# Fitting an antibody to a charged face of acylphosphatase

Charged side chains and exposed backbone are comfortable in water, so a binder that covers them must replace the interactions it takes away. This site on a fruit fly (Drosophilinae) acylphosphatase mixes both with aromatic side chains. The binder is an antibody Fv, the paired variable domains of a heavy and a light chain.

Target sequence: MMQPAEQIFSCGFELFGRVQGVCLRKQTRDLATMNQVRGWVMNTDEGTVKGQLEGTLPKVNVLKFWLLNIGSPRSIIERAEFTPTKEITSHNFSRFSIRYHNVAATKKAI

Starting antibody: VH: EVQLVQSGAEVKKPGESLKISCKGSGYIFTAYLMGWVRQMPGKGLEWMGYINPGDGTTRYSEKFKVQVTISADKSISTAYLQWSSLKASDTAMYYCARYPDLDDENVIIMVWGQGTLVTVSS VL: DIVMTQTPLSLSVTPGQPASISCRSSQSLLDSYQDSLLHWYLQKPGQSPQLLIYEASNRFSGVPDRFSGSGSGTDFTLKISRVEAEDVGVYYCMQSDALPLTFGQGTKVEIK

Structure prediction before any mutation:
């Protein structure tokens, strides 16, 4: 008998407050990797941190709890926004990574 | 918008001192490492070192650590590269460079200054 | 120090044709997260370098999709699917796996 395919969930997030320059992205990647959560995290031009979580529901919820209530030691997360957690049919990411945005590239010069 | 604006070109003689600057704007200056990269005329890029502008700690390439001093004044969002005694071999273009974070193990250079040309000749 | 070796050092390309640049490191650039800490920069004539590709294969924002990076560990490739006049300049690979950060020698790309 084949085991049922493991249910995979996806949830986006955005964090507001003192969230940049406080190692928040690194610690998010470390926790996500430890919990086998895939996705990404990045700093935004608006001074926020945003990303995507992909994994089993219990593991995604571990990350959501940490992002909402804990964060990195130097961070102050004043508000966290999450998209509805939705089941997906297959993984979109192979690992959890930090993404970088070109804060100077909002110009149309490239 | 993030900008790194460097001080203007310098023409100096061997043995003179020099301090060039890089002013960061459009971001929290103390939240990102700031580095320096040398490009000798007609040559490639050489990493020199960086500073944490929040606490003043520095890392240097071994090649440069006794030749230059990297410093910052966070009150005016400015990093510096300084020589106490220039040599002709210091003739080069010098770029400041901003990193993605203070404590990110992945030290990618993402934003560059326009460069400061330093010419040292007799 | 990690030595970065680029080939070729110079490349002359007919407009609209592909180009390929190789970068090899003296040791693996793979980190504990399975990311290859190899990055590609373009320095256009008279300009500062600009980031094109980070961590071997991720296109930096605003970079045209004709640029792609591949490879892992020690062997990496930057490809330009159709070279345009604005792509002329010197291409550098850089590793960020260990300090000191080190660059390849550069590959000068010209239109013929």
């Amino acid at each position: 008998m084949m085991q049922p395919a493991e249910q995979i969930f996806s949830c986006g997030f955005e964090l507001f407050g003192r969230v940049q320059g406080v190692c928040l992205r690194k610690q998010t990647r470390d926790l996500a990797t430890m919990n086998q959560v895939r996705g990404w995290v990045m700093n935004t031009d608006e001074g926020t941190v945003k990303g995507q979580l992909e994994g089993t529901l219990p593991k995604v919820n571990v990350l959501k709890f940490w992002l909402l209530n804990i964060g990195s030691p130097r961070s102050i997360i004043e508000r966290a926004e999450f998209t509805p957690t939705k089941e997906i049919t297959s993984h979109n990411f192979s690992r959890f990574s930090i993404r970088y945005h070109n804060v100077a590239a909002t110009k149309k010069a490239i | 918008e993030v900008q790194l604006v460097q001080s203007g070109a310098e023409v100096k003689k061997p043995g003179e001192s020099l301090k060039i600057s890089c002013k960061g704007s459009g971001y929290i200056f103390t939240a990102y490492l700031m580095g320096w990269v040398r490009q000798m005329p007609g040559k490639g890029l050489e990493w020199m070192g960086y500073i944490n502008p929040g606490d003043g700690t520095t890392r240097y390439s071994e090649k440069f650590k006794v030749q230059v001093t990297i410093s910052a004044d966070k009150s005016i969002s400015t990093a510096y590269l300084q020589w106490s005694s220039l040599k002709a071999s210091d003739t080069a273009m010098y770029y400041c460079a901003r990193y993605p974070d203070l404590d990110d193990e992945n030290v990618i250079i993402m934003v560059w200054g326009q460069g400061t040309l330093v010419t040292v000749s007799s | 120090d990690i030595v970065m070796t680029q080939t070729p050092l110079s490349l002359s390309v007919t407009p609209g044709q592909p180009a390929s640049i190789s970068c090899r490191s003296s040791q693996s650039l793979l980190d504990s997260y399975q990311d290859s800490l190899l990055h590609w920069y373009l320095q256009k004539p008279g300009q500062s370098p600009q980031l094109l590709i980070y961590e071997a294969s991720n296109r930096f924002s605003g970079v045209p999709d004709r640029f792609s990076g591949s490879g892992s560990g020690t062997d990496f490739t930057l490809k330009i699917s159709r070279v345009e006049a604005e792509d002329v300049g010197v291409y550098y690979c850089m590793q960020s796996d260990a300090l000191p950060l080190t660059f390849g020698q550069g590959t000068k790309v010209e239109i013929k």

Every structure and outcome here is computed rather than measured. Numbering runs sequentially along each chain, and each round is compared with the working design, the best one so far.

## The CDR1 and CDR2 loops

Round 1 tries heavy-chain p.Ala31Tyr + light-chain p.Tyr33Leu. The alanine rests on target Gly21, while the tyrosine lies against target Arg29 and Thr33 and hydrogen-bonds to Asp30. Is this an improvement or a regression in predicted binding?

Prediction: A large regression. No reliable bound arrangement emerges, so contacts cannot show which mutation is responsible. The start remains the working design.

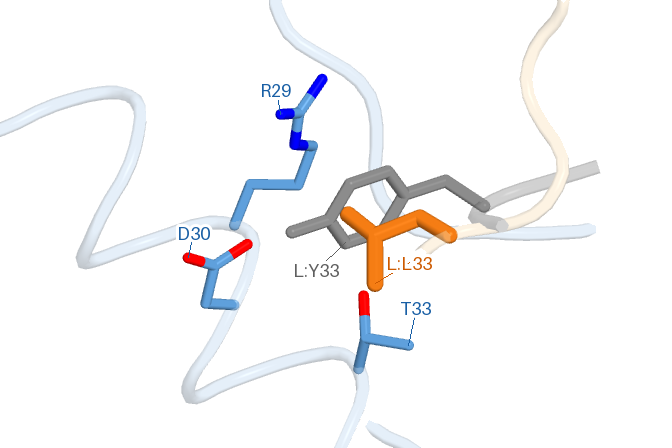
Light-chain p.Tyr33Leu near target Arg29, Asp30 and Thr33, with the old side chain gray, the new one orange and target residues blue. These views use one predicted model apiece and draw its polar contacts as dashes; the discussion ignores those that don't recur across predictions.

Round 2 tries heavy-chain p.Gly54Asp + light-chain p.Tyr33Leu, replacing the same tyrosine and a glycine with no lasting target contact. How does modelled binding change?

Prediction: It stays about the same, and neither mutation is kept. Heavy-chain Asp54 finds no partner. Light-chain Leu33 touches target Arg29 and makes a backbone hydrogen bond to Arg95. The antibody shifts, with gains and losses that may cancel.

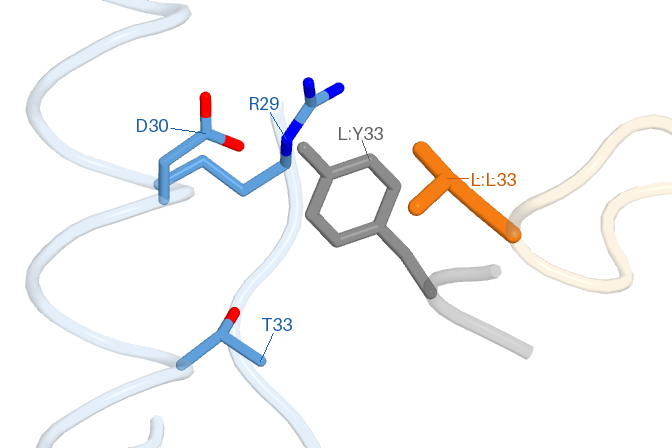
Light-chain p.Tyr33Leu beside target Arg29, Asp30 and Thr33.

## CDR-H3 and the light-chain rim

Round 3 tries heavy-chain p.Asp101Tyr + p.Glu105Ile. The aspartate forms a salt bridge with target Arg25, and the glutamate grazes target Lys26. Does the pair improve complementarity?

Prediction: No, binding worsens sharply, and the antibody cannot be placed with confidence. Losing the salt bridge is a plausible cause, though this round cannot separate the mutations.

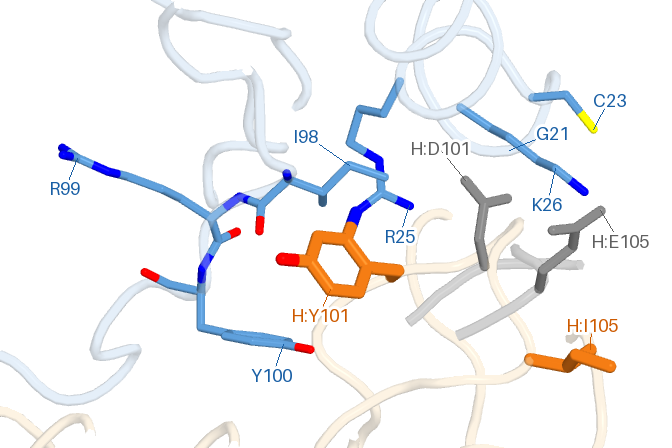
Heavy-chain p.Asp101Tyr + p.Glu105Ile near target Arg25, Lys26 and Tyr100.

Round 4 tries light-chain p.Gln34Glu, where the glutamine only brushes target Arg95. What is the effect on predicted affinity?

Prediction: Nothing discernible, and the working design stands. The glutamate makes no persistent contact. A nearby opposite charge does not guarantee a salt bridge.

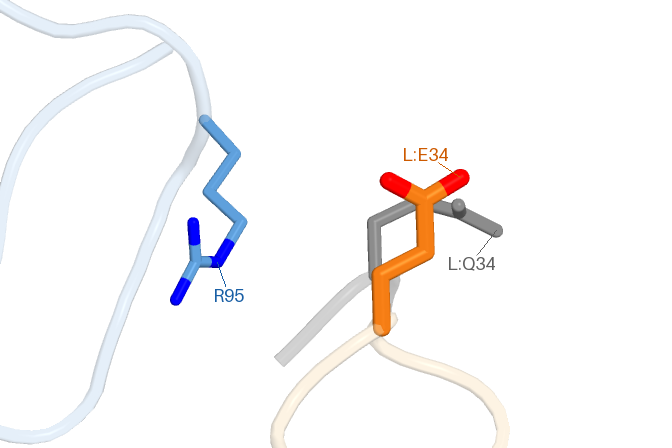
Light-chain p.Gln34Glu beside target Arg95.

Round 5 tries heavy-chain p.Pro100Asp + p.Ile108Pro. Both original residues lean on target Tyr100, and the proline's backbone hydrogen-bonds to target Arg25. What happens to the modelled bound state?

Prediction: It is stabilised, and both mutations enter the working design. Those contacts survive, and heavy-chain Asp100 adds a salt bridge to target Arg25. Elsewhere in the heavy chain, Asp103 pairs with target Arg74, Asp104 meets target Lys26, and Val2 bonds backbone to backbone with target Ala105. The added charge may help, as may a loop stiffened by the new proline, but neither is tested alone.

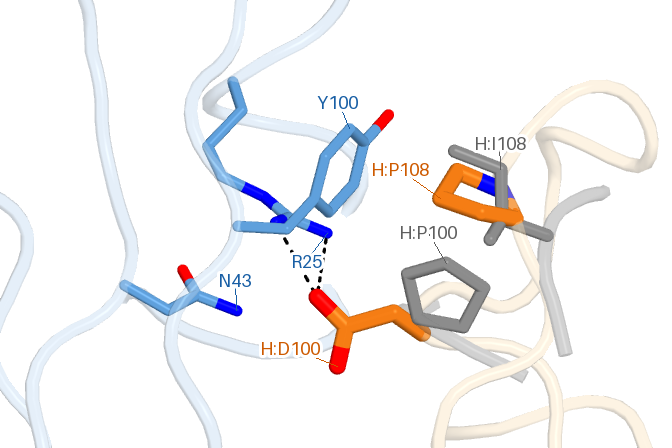
Heavy-chain p.Pro100Asp + p.Ile108Pro with target Arg25, Asn43 and Tyr100.

Round 6 tries light-chain p.Tyr33Leu alone. The tyrosine now covers target Arg29, Asp30 and Thr33, still hydrogen-bonding to Asp30. Does predicted binding improve or regress?

Prediction: It improves, and the leucine is carried forward. It touches only target Asp30, but heavy-chain Asp101 and Leu102 settle against target Gly21, and that aspartate hydrogen-bonds to the backbone of target Val22. A smaller side chain here may let CDR-H3 seat more closely.

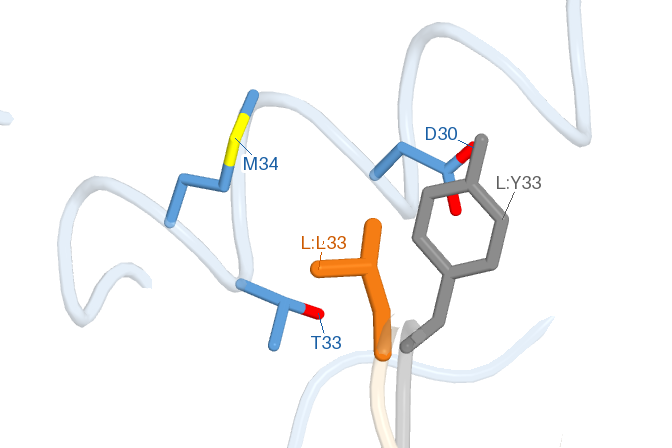
Light-chain p.Tyr33Leu near target Asp30, Thr33 and Met34, with the previous binder overlaid on the new pose.

Round 7 tries light-chain p.Phe60Tyr. This CDR-L2 ring sits against target Tyr100, His101 and Asn102. Does adding a hydroxyl improve the fit?

Prediction: No, binding worsens, so phenylalanine stays. Tyrosine keeps the packing and adds a hydrogen bond to the backbone of target His101. The contacts do not explain the loss, although taking a hydroxyl out of water can cost more than a new bond repays.

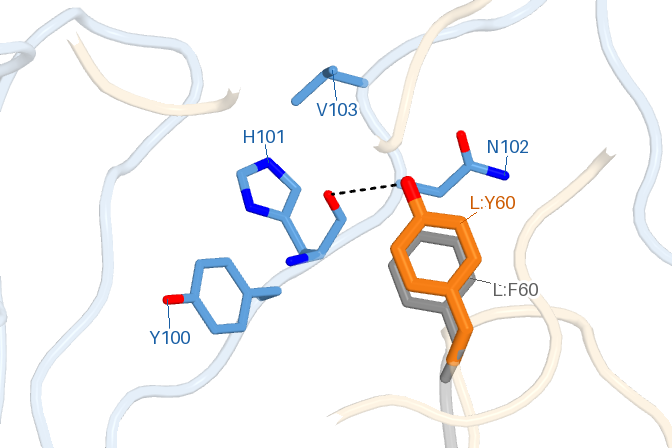
Light-chain p.Phe60Tyr against target Tyr100, His101, Asn102 and Val103.

## Around the target's glycine loop and adjoining helix

Round 8 tries heavy-chain p.Ala31Tyr alone. This CDR-H1 alanine now scarcely reaches target Gly21. How does predicted affinity respond?

Prediction: It increases, and the tyrosine joins the working design. It lies against target Arg18, plausibly because a broad ring suits arginine's flat end. A close approach between like charges, light-chain Asp31 and target Asp30, also disappears. Both mutations from round 1 are now in place, suggesting that their value depends on the altered CDR-H3.

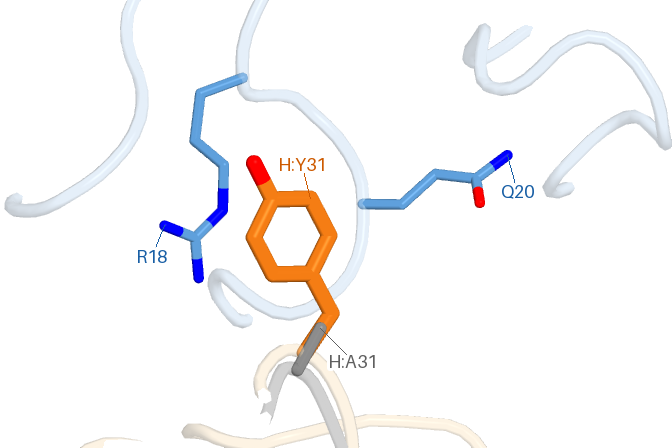
Heavy-chain p.Ala31Tyr near target Arg18 and Gln20.

Round 9 tries heavy-chain p.Asp101Gly. The aspartate touches target Gly21, hydrogen-bonds to the backbone of Val22 and Cys23, and pairs with Arg25. What is the impact on the modelled complex?

Prediction: It is strongly destabilised, with no dependable pose. The likely cause is the loss of a carboxylate that satisfies both backbone and arginine, and glycine may also loosen the loop.

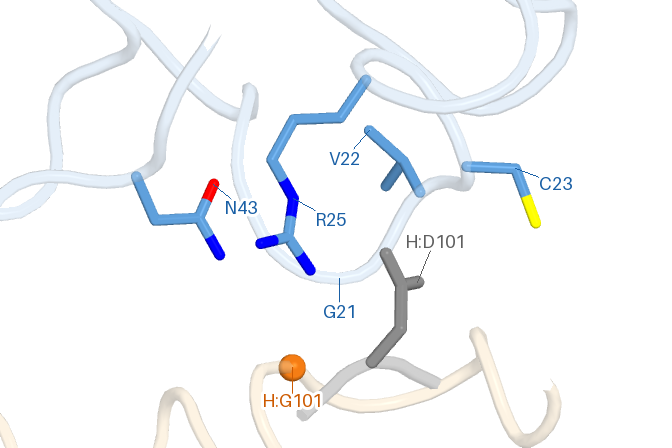
Heavy-chain p.Asp101Gly with target Gly21, Val22, Cys23 and Arg25.

Round 10 tries heavy-chain p.Asp104Trp + light-chain p.Asp31Tyr. The first aspartate touches target Cys23 and forms a salt bridge with Lys26, and the second pairs with target Arg29. Does the variant gain or lose in predicted binding?

Prediction: Neither; it performs on par and is not kept. The tryptophan contacts target Cys23, Lys26 and Ile98. The tyrosine rests on target Arg29 and hydrogen-bonds to Lys26 and Asp30. These contacts seem to compensate for the lost salt bridges.

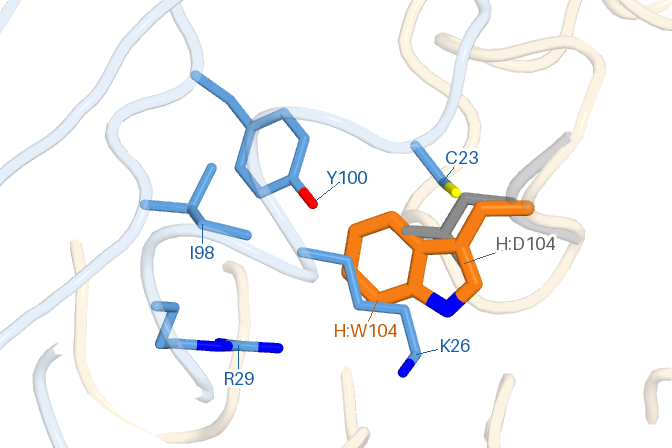
Heavy-chain p.Asp104Trp near target Cys23, Lys26 and Ile98.

Round 11 tries heavy-chain p.Tyr31Asn + p.Asp101Glu. The tyrosine covers target Arg18, and the aspartate holds target Arg25 and the nearby backbone. What does this do to expected binding?

Prediction: It erodes it severely. Asparagine only skims the target. Glutamate keeps its bonds to target Arg25 and Cys23 but misses Val22, and heavy-chain Val2 loses its backbone hydrogen bonds. The longer acid may fit poorly, though the missing ring could also be responsible.

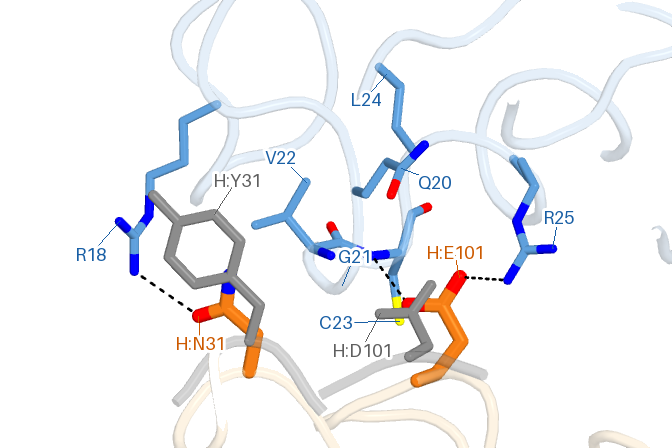
Heavy-chain p.Tyr31Asn + p.Asp101Glu with target Arg18, Val22, Cys23 and Arg25.

Round 12 tries heavy-chain p.Asn106Gln, lengthening a CDR-H3 amide that hydrogen-bonds to target Lys26. Does complementarity improve?

Prediction: No, binding is essentially unchanged, and asparagine stays. Glutamine makes the same bond, perhaps because lysine is flexible enough to adjust. Light-chain Glu55 loses its salt bridge to target Arg29 at no evident cost.

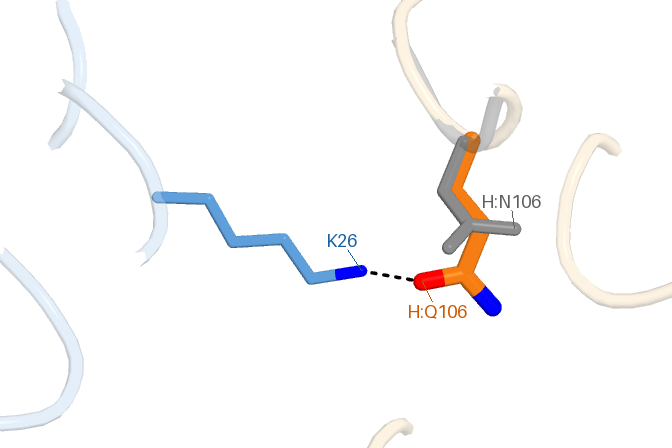
Heavy-chain p.Asn106Gln beside target Lys26.

## The flanks of the interface

Round 13 tries light-chain p.Gln34Gly + p.Asp97Tyr. The glutamine grazes target Arg95, and the CDR-L3 aspartate has no regular target partner. What happens to computed affinity?

Prediction: It decreases. Neither new residue engages the target. Light-chain Glu55 again parts from target Arg29, but that was tolerated in round 12, so the contacts offer no clear explanation.

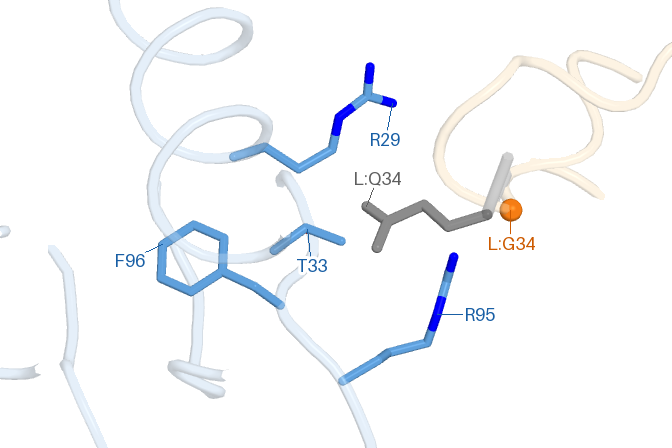
Light-chain p.Gln34Gly near target Arg29, Thr33, Arg95 and Phe96.

Round 14 tries heavy-chain p.Tyr32Leu, replacing a CDR-H1 tyrosine that hydrogen-bonds to target Gln20. How does the modelled bound state fare?

Prediction: It is destabilised. Leucine makes no lasting contact, and heavy-chain Val2 lets go of target Val103 and Ala105. The tyrosine may help position this whole edge of the antibody.

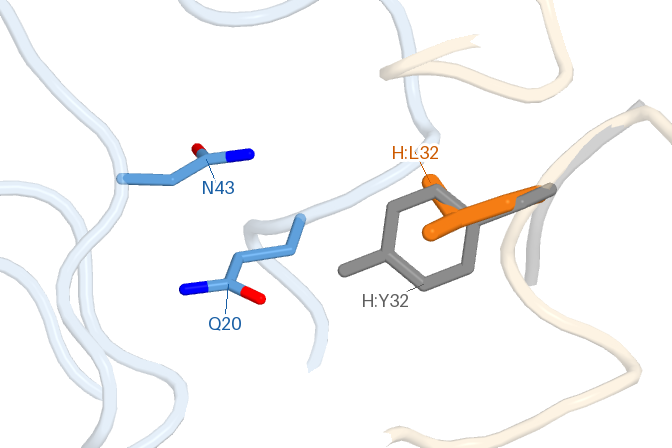
Heavy-chain p.Tyr32Leu near target Gln20 and Asn43.

Round 15 tries light-chain p.Glu55Phe, at a CDR-L2 glutamate that pairs with target Arg29. Is predicted binding better or worse?

Prediction: Neither, and glutamate stays. The ring settles against target Ile98 and Tyr100, apparently an even trade of charge pairing for nonpolar packing.

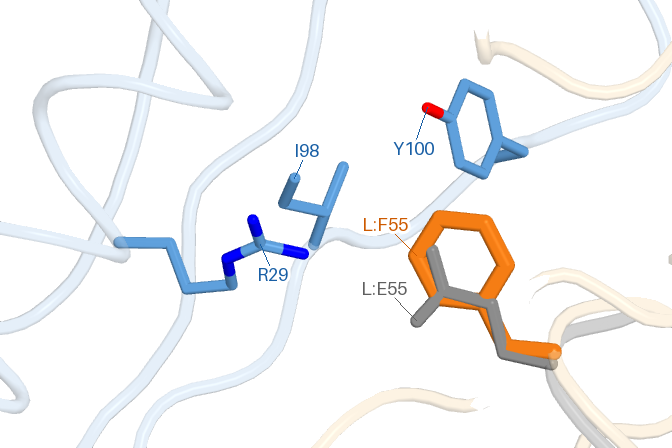
Light-chain p.Glu55Phe with target Arg29, Ile98 and Tyr100.

Round 16 tries heavy-chain p.Asp103Ile + light-chain p.Asp35Trp. The first aspartate pairs with target Arg74, touches Val22 and bonds backbone to backbone with Gly21. The second bridges target Arg29 and Arg95. Do the surfaces match better?

Prediction: No, binding worsens. Isoleucine touches target Val22, Cys23 and Arg74, and tryptophan lies against target Arg29, Arg95 and Phe96. That packing probably cannot repay the lost salt bridges and backbone bonding, though each mutation's share is unknown.

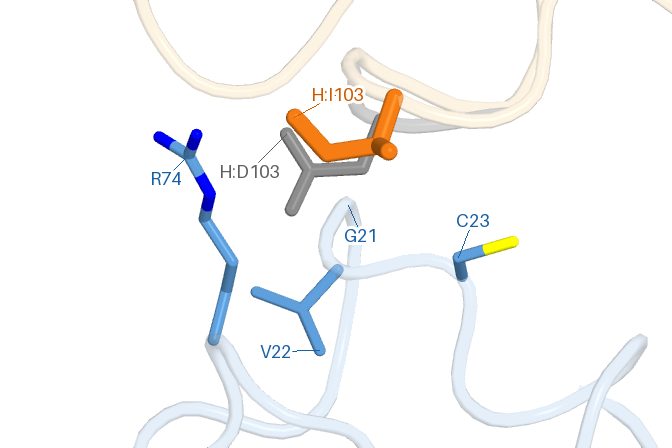
Heavy-chain p.Asp103Ile near target Gly21, Val22, Cys23 and Arg74.

## The whole interface

The best design overall comes from round 8 and carries heavy-chain p.Ala31Tyr + p.Pro100Asp + p.Ile108Pro with light-chain p.Tyr33Leu. It is predicted to bind far better than the start, through a confidently modelled interface.

Final antibody: VH: EVQLVQSGAEVKKPGESLKISCKGSGYIFTYYLMGWVRQMPGKGLEWMGYINPGDGTTRYSEKFKVQVTISADKSISTAYLQWSSLKASDTAMYYCARYDDLDDENVPIMVWGQGTLVTVSS VL: DIVMTQTPLSLSVTPGQPASISCRSSQSLLDSLQDSLLHWYLQKPGQSPQLLIYEASNRFSGVPDRFSGSGSGTDFTLKISRVEAEDVGVYYCMQSDALPLTFGQGTKVEIK

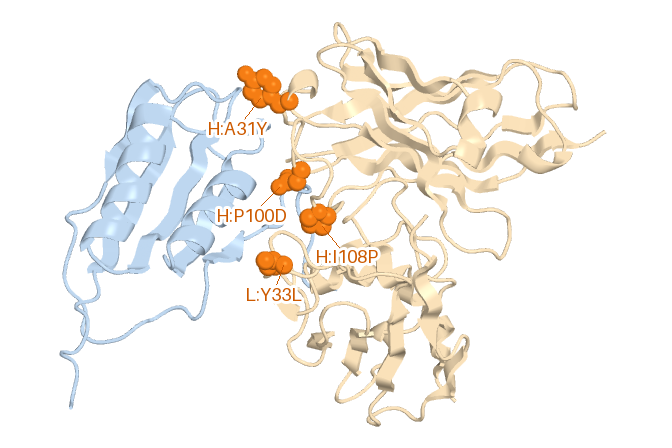
The final complex, with the target pale blue, the binder pale orange and side chains that differ from the start as orange spheres.

The predictions favor an acidic CDR-H3 centred on heavy-chain Asp101, whose short side chain engages both target Arg25 and the backbone of Val22 and Cys23. Every variant that replaces it fares far worse. Around it, heavy-chain Asp100 and Asp103 and light-chain Asp35 meet target arginines, although their support comes from paired mutations.

They also favor tyrosines at heavy-chain positions 31 and 32, facing target Arg18 and Gln20, and nonpolar packing on target Tyr100 from heavy-chain Pro108 and Met110 and light-chain Phe60. With this CDR-H3, leucine is preferred to tyrosine at light-chain position 33. Aromatics can stand in for acids, without predicted gain, at light-chain 55 or jointly at heavy-chain 104 and light-chain 31.

The changes to avoid, on these predictions, are replacing heavy-chain Asp101, shrinking the CDR-H1 tyrosines, adding a hydroxyl to light-chain Phe60, and making heavy-chain 103 and light-chain 35 hydrophobic together.